# Substitutions in a minibinder against a DUF2513 protein

The surface this binder covers is largely helical, with hydrophobic patches bordered by charged side chains. It belongs to the target, a DUF2513 domain-containing protein from Agrobacterium larrymoorei. Every structure and binding effect described here is computed rather than measured.

Target sequence: MKRDLDLIRTLLLRLEDTDVPAGHLTRLGPNELQIDGYSGEEIAYHIQLLKSAGFVCELRSKPLRYGLNYSGLSWQGHEFLDSVRDDYVWRKTRKAVTLAGGFTFDLVIDVAKEILKGKLKSIIDSAVL

Starting minibinder, 63 residues: SYEEYVIKELKKLVEEKNYSKVVSTMESLLKNEREKFTPKFQRFLILKLGPFYSVDDMQKKSQ

The two are predicted to dock like this:
């Protein structure tokens, strides 16, 4: 199963919009996190990737094979999502990272931060080799 | 080295403010010649694409 960066970002956005009262959890699986164009197996696989990356919190839970006992995004999950939230930043990040022939989340964050710097105020400094 | 040659050629394009060509050249190098470069240089090109994407897009909008 190939990792899909668009699906990772889309899942994180959906999870951020999922209200979970403090000290509670919500059980989420592929049926609750349906996304057009992706199979339930793809969604389940990427939920496990989010867990292994440490982007999601699970409260007092036995591991689910196909889902998440969701209690919120982790601090790292919020930081990743904030780095790639902007549509322009994301489109350019995906384009650049695809040329790498493989990726880590650290590379994705580093690329996104460089693009954001170029967008905001350091264009002249950034456009120097 | 080839990496030094590439940097020199890219600097000429930057001096000319031909940011569209800087971007297309960097993308072509990563797509077609990636194995000719060290991993550090590949990472350098990937990270530098970001600022040049932004400058290229701004230049196109000012036209």
């Amino acid at each position: 199963m190939k990792r899909d960066l668009d699906l990772i970002r889309t899942l994180l956005l959906r999870l951020e919009d999922t209200d979970v009262p403090a000290g509670h959890l919500t059980r989420l699986g592929p049926n609750e996190l349906q996304i057009d164009g992706y199979s339930g197996e793809e969604i389940a696989y990427h939920i496990q990737l989010l867990k292994s990356a440490g982007f999601v919190c699970e409260l007092r839970s036995k591991p689910l094979r196909y889902g998440l006992n969701y209690s919120g995004l982790s601090w790292q999950g919020h930081e990743f999502l904030d780095s790639v939230r902007d549509d322009y930043v994301w489109r350019k990040t995906r384009k650049a990272v695809t040329l790498a022939g493989g990726f880590t989340f650290d590379l994705v964050i580093d690329v996104a931060k460089e693009i954001l710097k170029g967008k905001l105020k350091s264009i002249i400094d950034s456009a120097v080799l | 080295s080839y990496e030094e040659y590439v940097i020199k050629e890219l600097k000429k394009l930057v001096e000319e403010k031909n940011y569209s060509k800087v971007v297309s050249t960097m993308e072509s190098l990563l797509k077609n010649e990636r194995e000719k470069f060290t991993p550090k240089f590949q990472r350098f090109l990937i990270l530098k694409l970001g600022p040049f994407y932004s400058v290229d897009d701004m230049q196109k909008k000012s036209q």

At the start, the binder's third helix makes most of the contacts, while its second rests on target Leu99 and its first meets target Leu129. Each variant is made from, and compared with, the working design, meaning the best so far.

1. Is Gly50 to Thr harmful or helpful? Very harmful, according to the prediction. Binder Gly50, in the third helix, only grazes target Ile115, and with threonine no reliable binding arrangement emerges. Glycine may let the helices approach more closely than a branched side chain allows. The starting design stays.

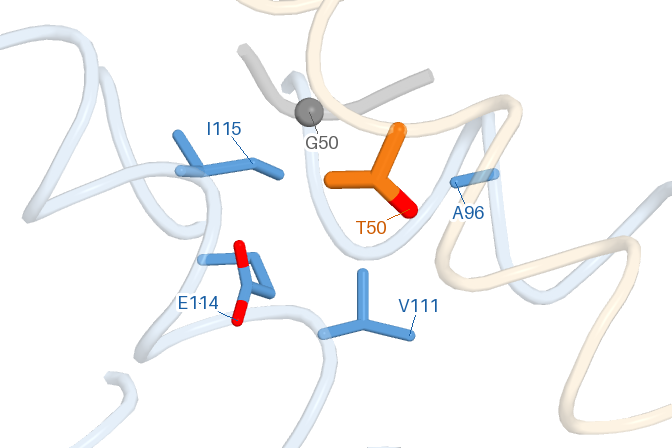
Gly50 to Thr, with the old side chain gray, the new one orange, and target Ala96, Val111, Glu114 and Ile115 blue. The close-ups each come from a single predicted structure, whose polar contacts are dashed; the discussion ignores those that don't recur across predictions.

2. What effect do Lys31 to Arg and Val55 to Tyr have together? A favourable one: predicted binding improves. On the binder's second helix, Arg31 settles against target Leu99, which lysine only brushed. On the third, Tyr55 gives up valine's packing against target Ile123 and Ala127 for a glancing contact with target Gly118. Elsewhere, the binder gains a contact with target Leu129 and loses contacts with target Ala96 and Ser126. Neither substitution can be credited alone, and both enter the working design.

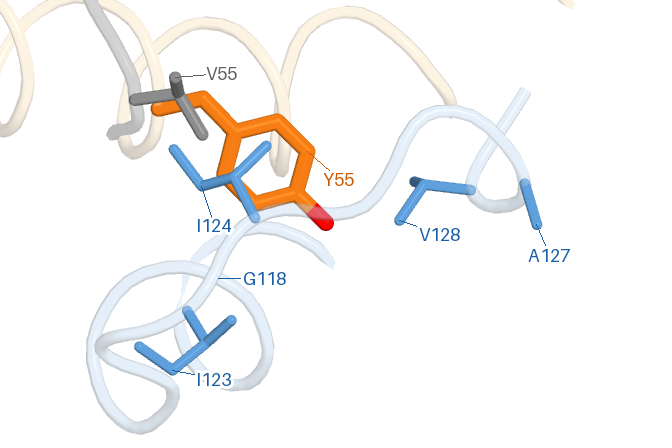
Val55 to Tyr, with target Gly118, Ile123, Ile124, Ala127 and Val128.

3. How does predicted affinity change with Arg31 to Tyr and Leu49 to Gln? It falls steeply, and the pair is dropped. Binder Arg31 rests on target Leu99, and binder Leu49 lightly meets target Ala96 and Leu99, whereas the variant cannot be placed with confidence. Polar glutamine may suit this hydrophobic patch poorly, or the tyrosine ring may not fit.

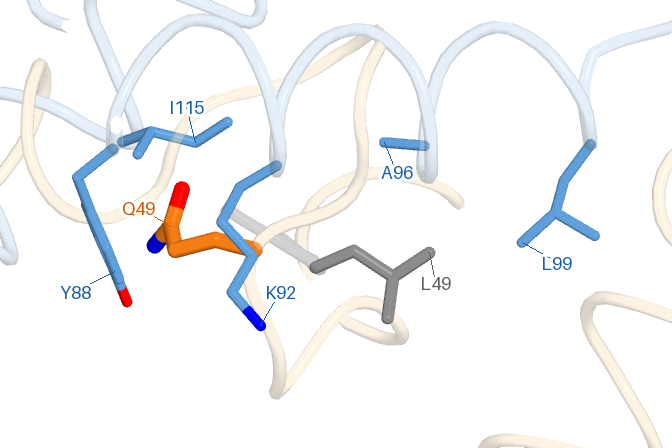
Leu49 to Gln, overlaid on the earlier design's pose, with target Tyr88, Lys92, Ala96, Leu99 and Ile115.

4. Does the Ser62 to Ala variant hold the target more tightly? Seemingly not; its predicted grip stays similar. Near the end of the binder's third helix, neither side chain makes a lasting target contact, and added packing elsewhere against target Ala96 and Lys121 brings no clear benefit. Serine stays.

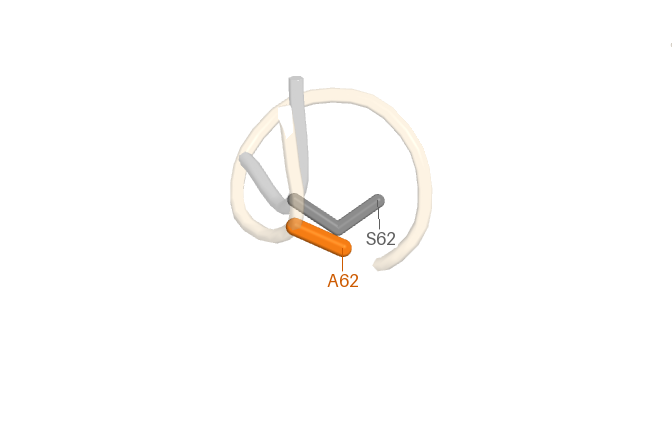
Ser62 to Ala, with no target residue near enough to draw.

5. Are Leu10 to Val and Tyr53 to Phe harmful or helpful? Very harmful in the model, which finds no dependable complex. Binder Leu10 lies against target Leu129, while binder Tyr53 lies against target Lys92, Lys95 and Ala96. Valine shortens one side chain and phenylalanine removes the other's hydroxyl. Either loss could matter, and neither substitution is kept.

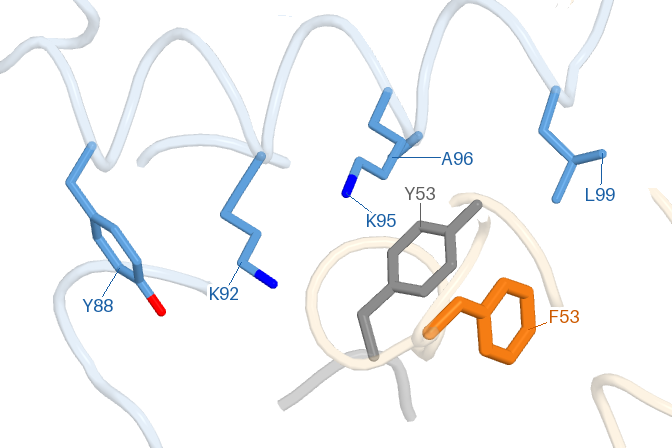
Tyr53 to Phe, with target Tyr88, Lys92, Lys95, Ala96 and Leu99.

6. What do Pro51 to Asp and Asp57 to Met do to binding? Predicted binding suffers badly, so both are discarded. Binder Pro51 sits against target Glu114, and binder Asp57 forms a hydrogen bond with target Tyr88 and a salt bridge with target Lys92. The variant has no convincing placement. Aspartate at position 51 may repel the glutamate, and methionine cannot replace the polar bonds at 57, but the two effects are not separated here.

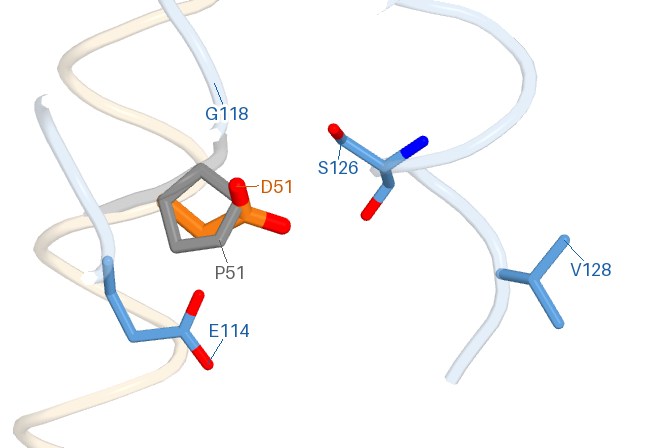
Pro51 to Asp, with target Glu114, Gly118, Ser126 and Val128.

7. What happens to predicted affinity with Ile7 to Val and Glu15 to Phe? It holds steady. In the binder's first helix, either residue at position 7 just skims target Leu129, and neither at position 15 keeps a target contact. Little appears to be at stake, and the working design is unchanged.

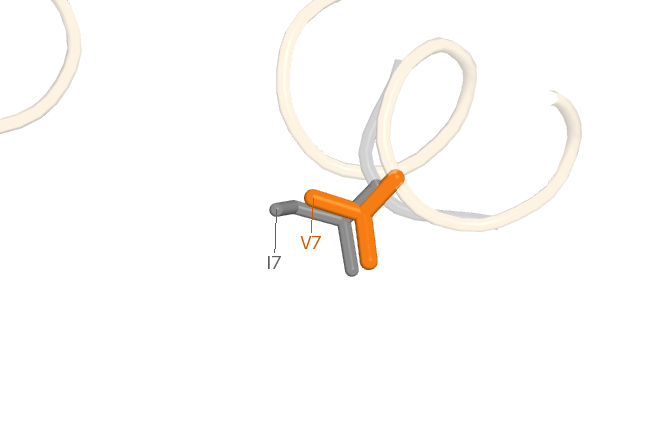
Ile7 to Val, with no target residue near enough to draw.

8. Does the Asp57 to Phe variant grip more tightly? Seemingly not; its modelled grip loosens greatly, leaving no trustworthy complex. A phenyl ring can make neither the hydrogen bond to target Tyr88 nor the salt bridge to target Lys92. This fits the methionine-containing variant too, and suggests that the site needs aspartate's polar chemistry. Binder Asp57 stays.

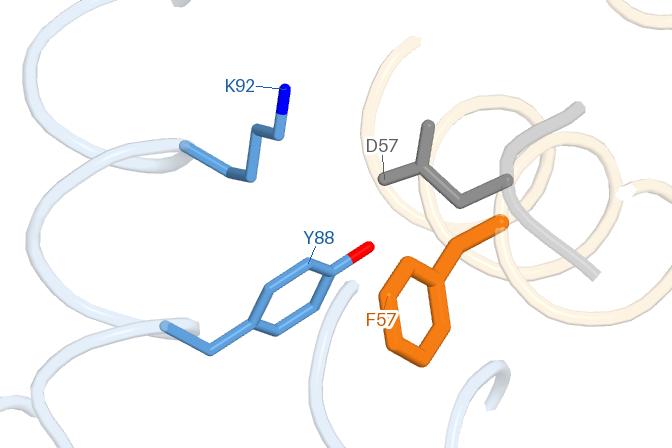
Asp57 to Phe, with target Tyr88 and Lys92.

9. Does Glu27 to Arg help or harm? It is predicted to do great harm. Binder Glu27, on the second helix, forms a salt bridge with target Lys95 and leans on target Leu99. With arginine the binder's placement becomes uncertain, plausibly because reversing the charge turns attraction into repulsion. Glutamate is retained.

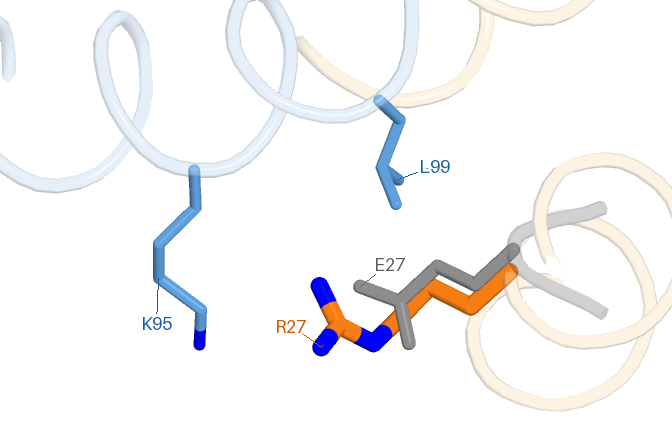
Glu27 to Arg, with target Lys95 and Leu99.

10. How does Tyr53 to Arg affect binding? Very unfavourably, as computed, so tyrosine stays. Binder Tyr53 covers target Lys92, Lys95 and Ala96, and its backbone hydrogen-bonds to target Tyr88. The arginine variant yields no reliable complex, perhaps because it trades a flat ring for a positive charge beside lysines. Phenylalanine keeps the ring but appears only in a pair that also fares badly, so whether a ring alone suffices is unknown.

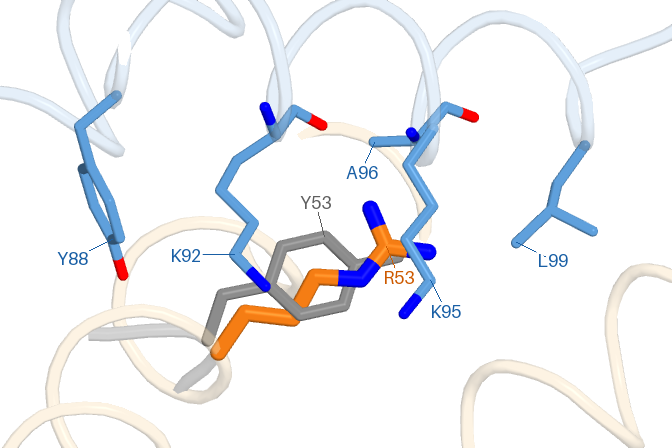
Tyr53 to Arg, overlaid on the earlier design's pose, with target Tyr88, Lys92, Lys95, Ala96 and Leu99.

11. How does predicted affinity respond to Pro51 to Tyr? It rises sharply. Where proline meets target Glu114, tyrosine reaches target Lys117, Gly118 and Val128. Binder Leu49 also gains packing against target Ala96, and binder Ser54 against target Lys119. The broad ring probably fills space over the glycine, and removing proline may also relax the third helix. Tyr51 joins the working design.

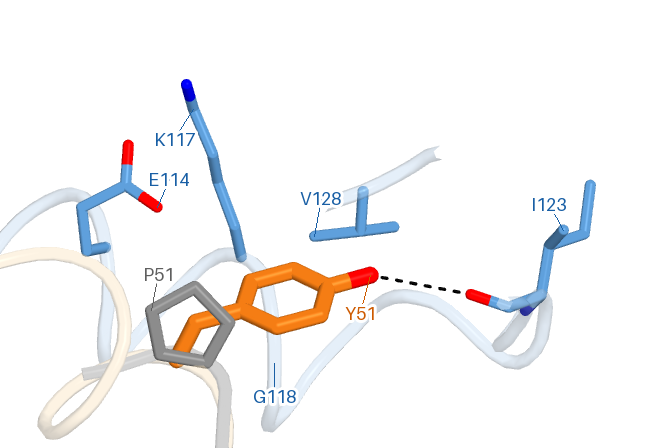
Pro51 to Tyr, with target Glu114, Lys117, Gly118, Ile123 and Val128.

12. Does the Glu15 to Thr variant hold on more firmly? Apparently not; its computed hold is much the same. Binder Glu15 now touches and hydrogen-bonds to target Ser126, which the shorter threonine hardly reaches. Binder Tyr55 meanwhile picks up target Ile123. The lost bond may be worth little, or may be offset. Glutamate remains.

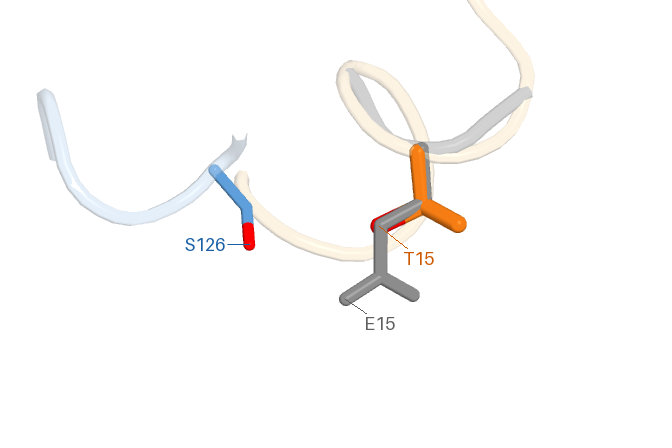
Glu15 to Thr, with target Ser126.

13. Is Lys11 to Glu harmful or helpful? Helpful, the prediction says. Binder Lys11, on the first helix, lies against target Ser126 and Leu129, yet glutamate makes no persistent target contact. Elsewhere, binder Ser54 gains target Tyr88 and Ile115, and binder Ile46 shifts from target Ala96 to Leu99. The local contacts do not explain the gain, which may come from the third helix seating differently. Glu11 is carried forward.

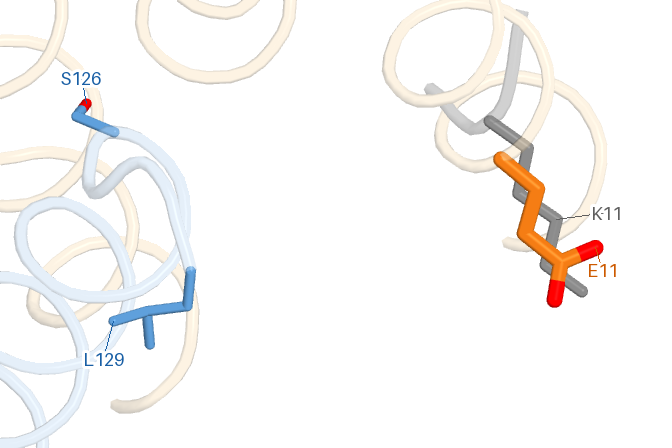
Lys11 to Glu, with target Ser126 and Leu129.

14. What is the effect of Lys48 to Met? Strongly unfavourable: predicted binding suffers, and no clear arrangement is found. Binder Lys48, in the third helix, only brushes target Glu114, too slight a contact to explain the loss. Longer-range attraction between their opposite charges may matter. Lysine stays.

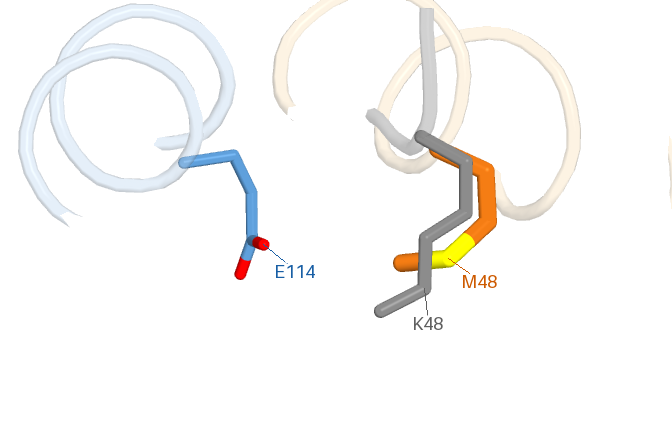
Lys48 to Met, with target Glu114.

15. Where does Arg34 to Ile leave predicted affinity? About where it was. Binder Arg34, on the second helix, hydrogen-bonds to the backbone of target Leu99 and rests on target Ala100. Isoleucine keeps only the packing, while binder Ile46 moves from target Leu99 back to Ala96. The hydrogen bond seems dispensable, but the substitution is not adopted.

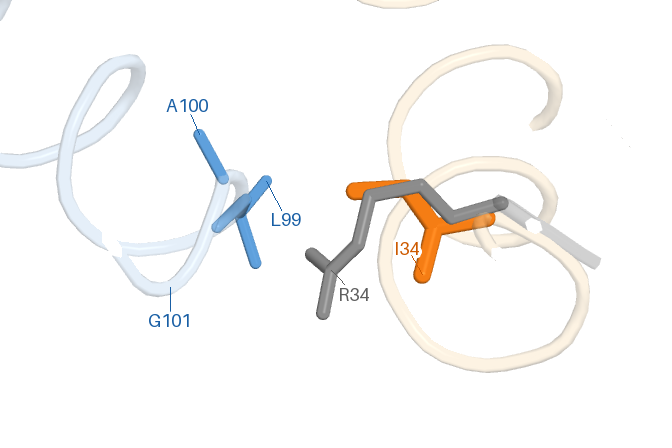
Arg34 to Ile, with target Leu99, Ala100 and Gly101.

16. Does the variant with Arg34 to His and Met58 to Phe hold more tightly? Seemingly not; its predicted grip stays similar. Binder His34 loses arginine's contacts, and binder Ile46 loses target Leu99. At binder position 58, phenylalanine keeps target Lys119 and exchanges target Ser122 for Tyr88. Both substitutions may be tolerated, or their effects may cancel. Neither is kept.

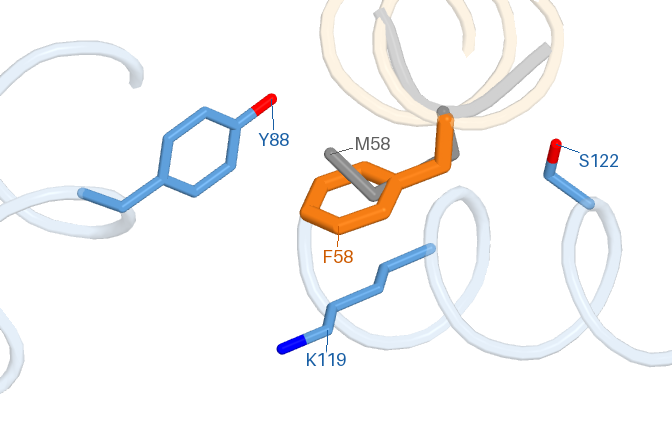
Met58 to Phe, with target Tyr88, Lys119 and Ser122.

The best design overall is variant 13, which carries Lys11 to Glu, Lys31 to Arg, Pro51 to Tyr and Val55 to Tyr. It is predicted to bind far better than the start, with a confidently modelled interface.

Final sequence: SYEEYVIKELEKLVEEKNYSKVVSTMESLLRNEREKFTPKFQRFLILKLGYFYSYDDMQKKSQ

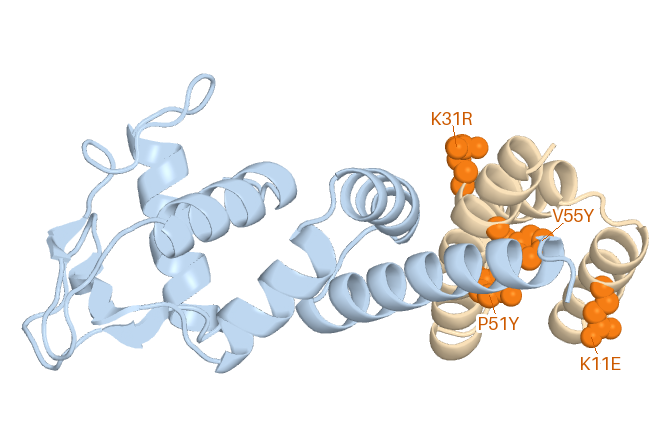
The whole final complex, with the target pale blue, the binder pale orange and the side chains that differ from the start as orange spheres.

What, then, does this target want from a binder? The predictions favour an interface carried by the third helix, with tyrosines spread along the target's helices. Binder Tyr51, the largest isolated gain, covers target Glu114, Lys117, Gly118 and Lys121, and binder Tyr53 covers target Lys92, Lys95 and Ala96. Binder Tyr55, introduced only together with Arg31, ends up hydrogen-bonded to target Asp125. Hydrophobic Ile46, Leu47 and Leu49 on the binder meet target Ala96, Leu99, Ala100 and Val111, while second-helix residues 27, 30 and 31 gather around target Leu99.

Among charged side chains, the predictions favour binder Asp57 facing target Tyr88 and Lys92, along with binder Glu11, Glu27 and Lys48, although Glu27 no longer shows its salt bridge in the final model. Binder positions 7, 15, 34, 58 and 62 appear to tolerate the substitutions tried. The predictions argue against crowding binder Gly50 with a branched side chain, placing arginine at 27 or 53, and replacing the charges at 48 or 57 with hydrophobic side chains.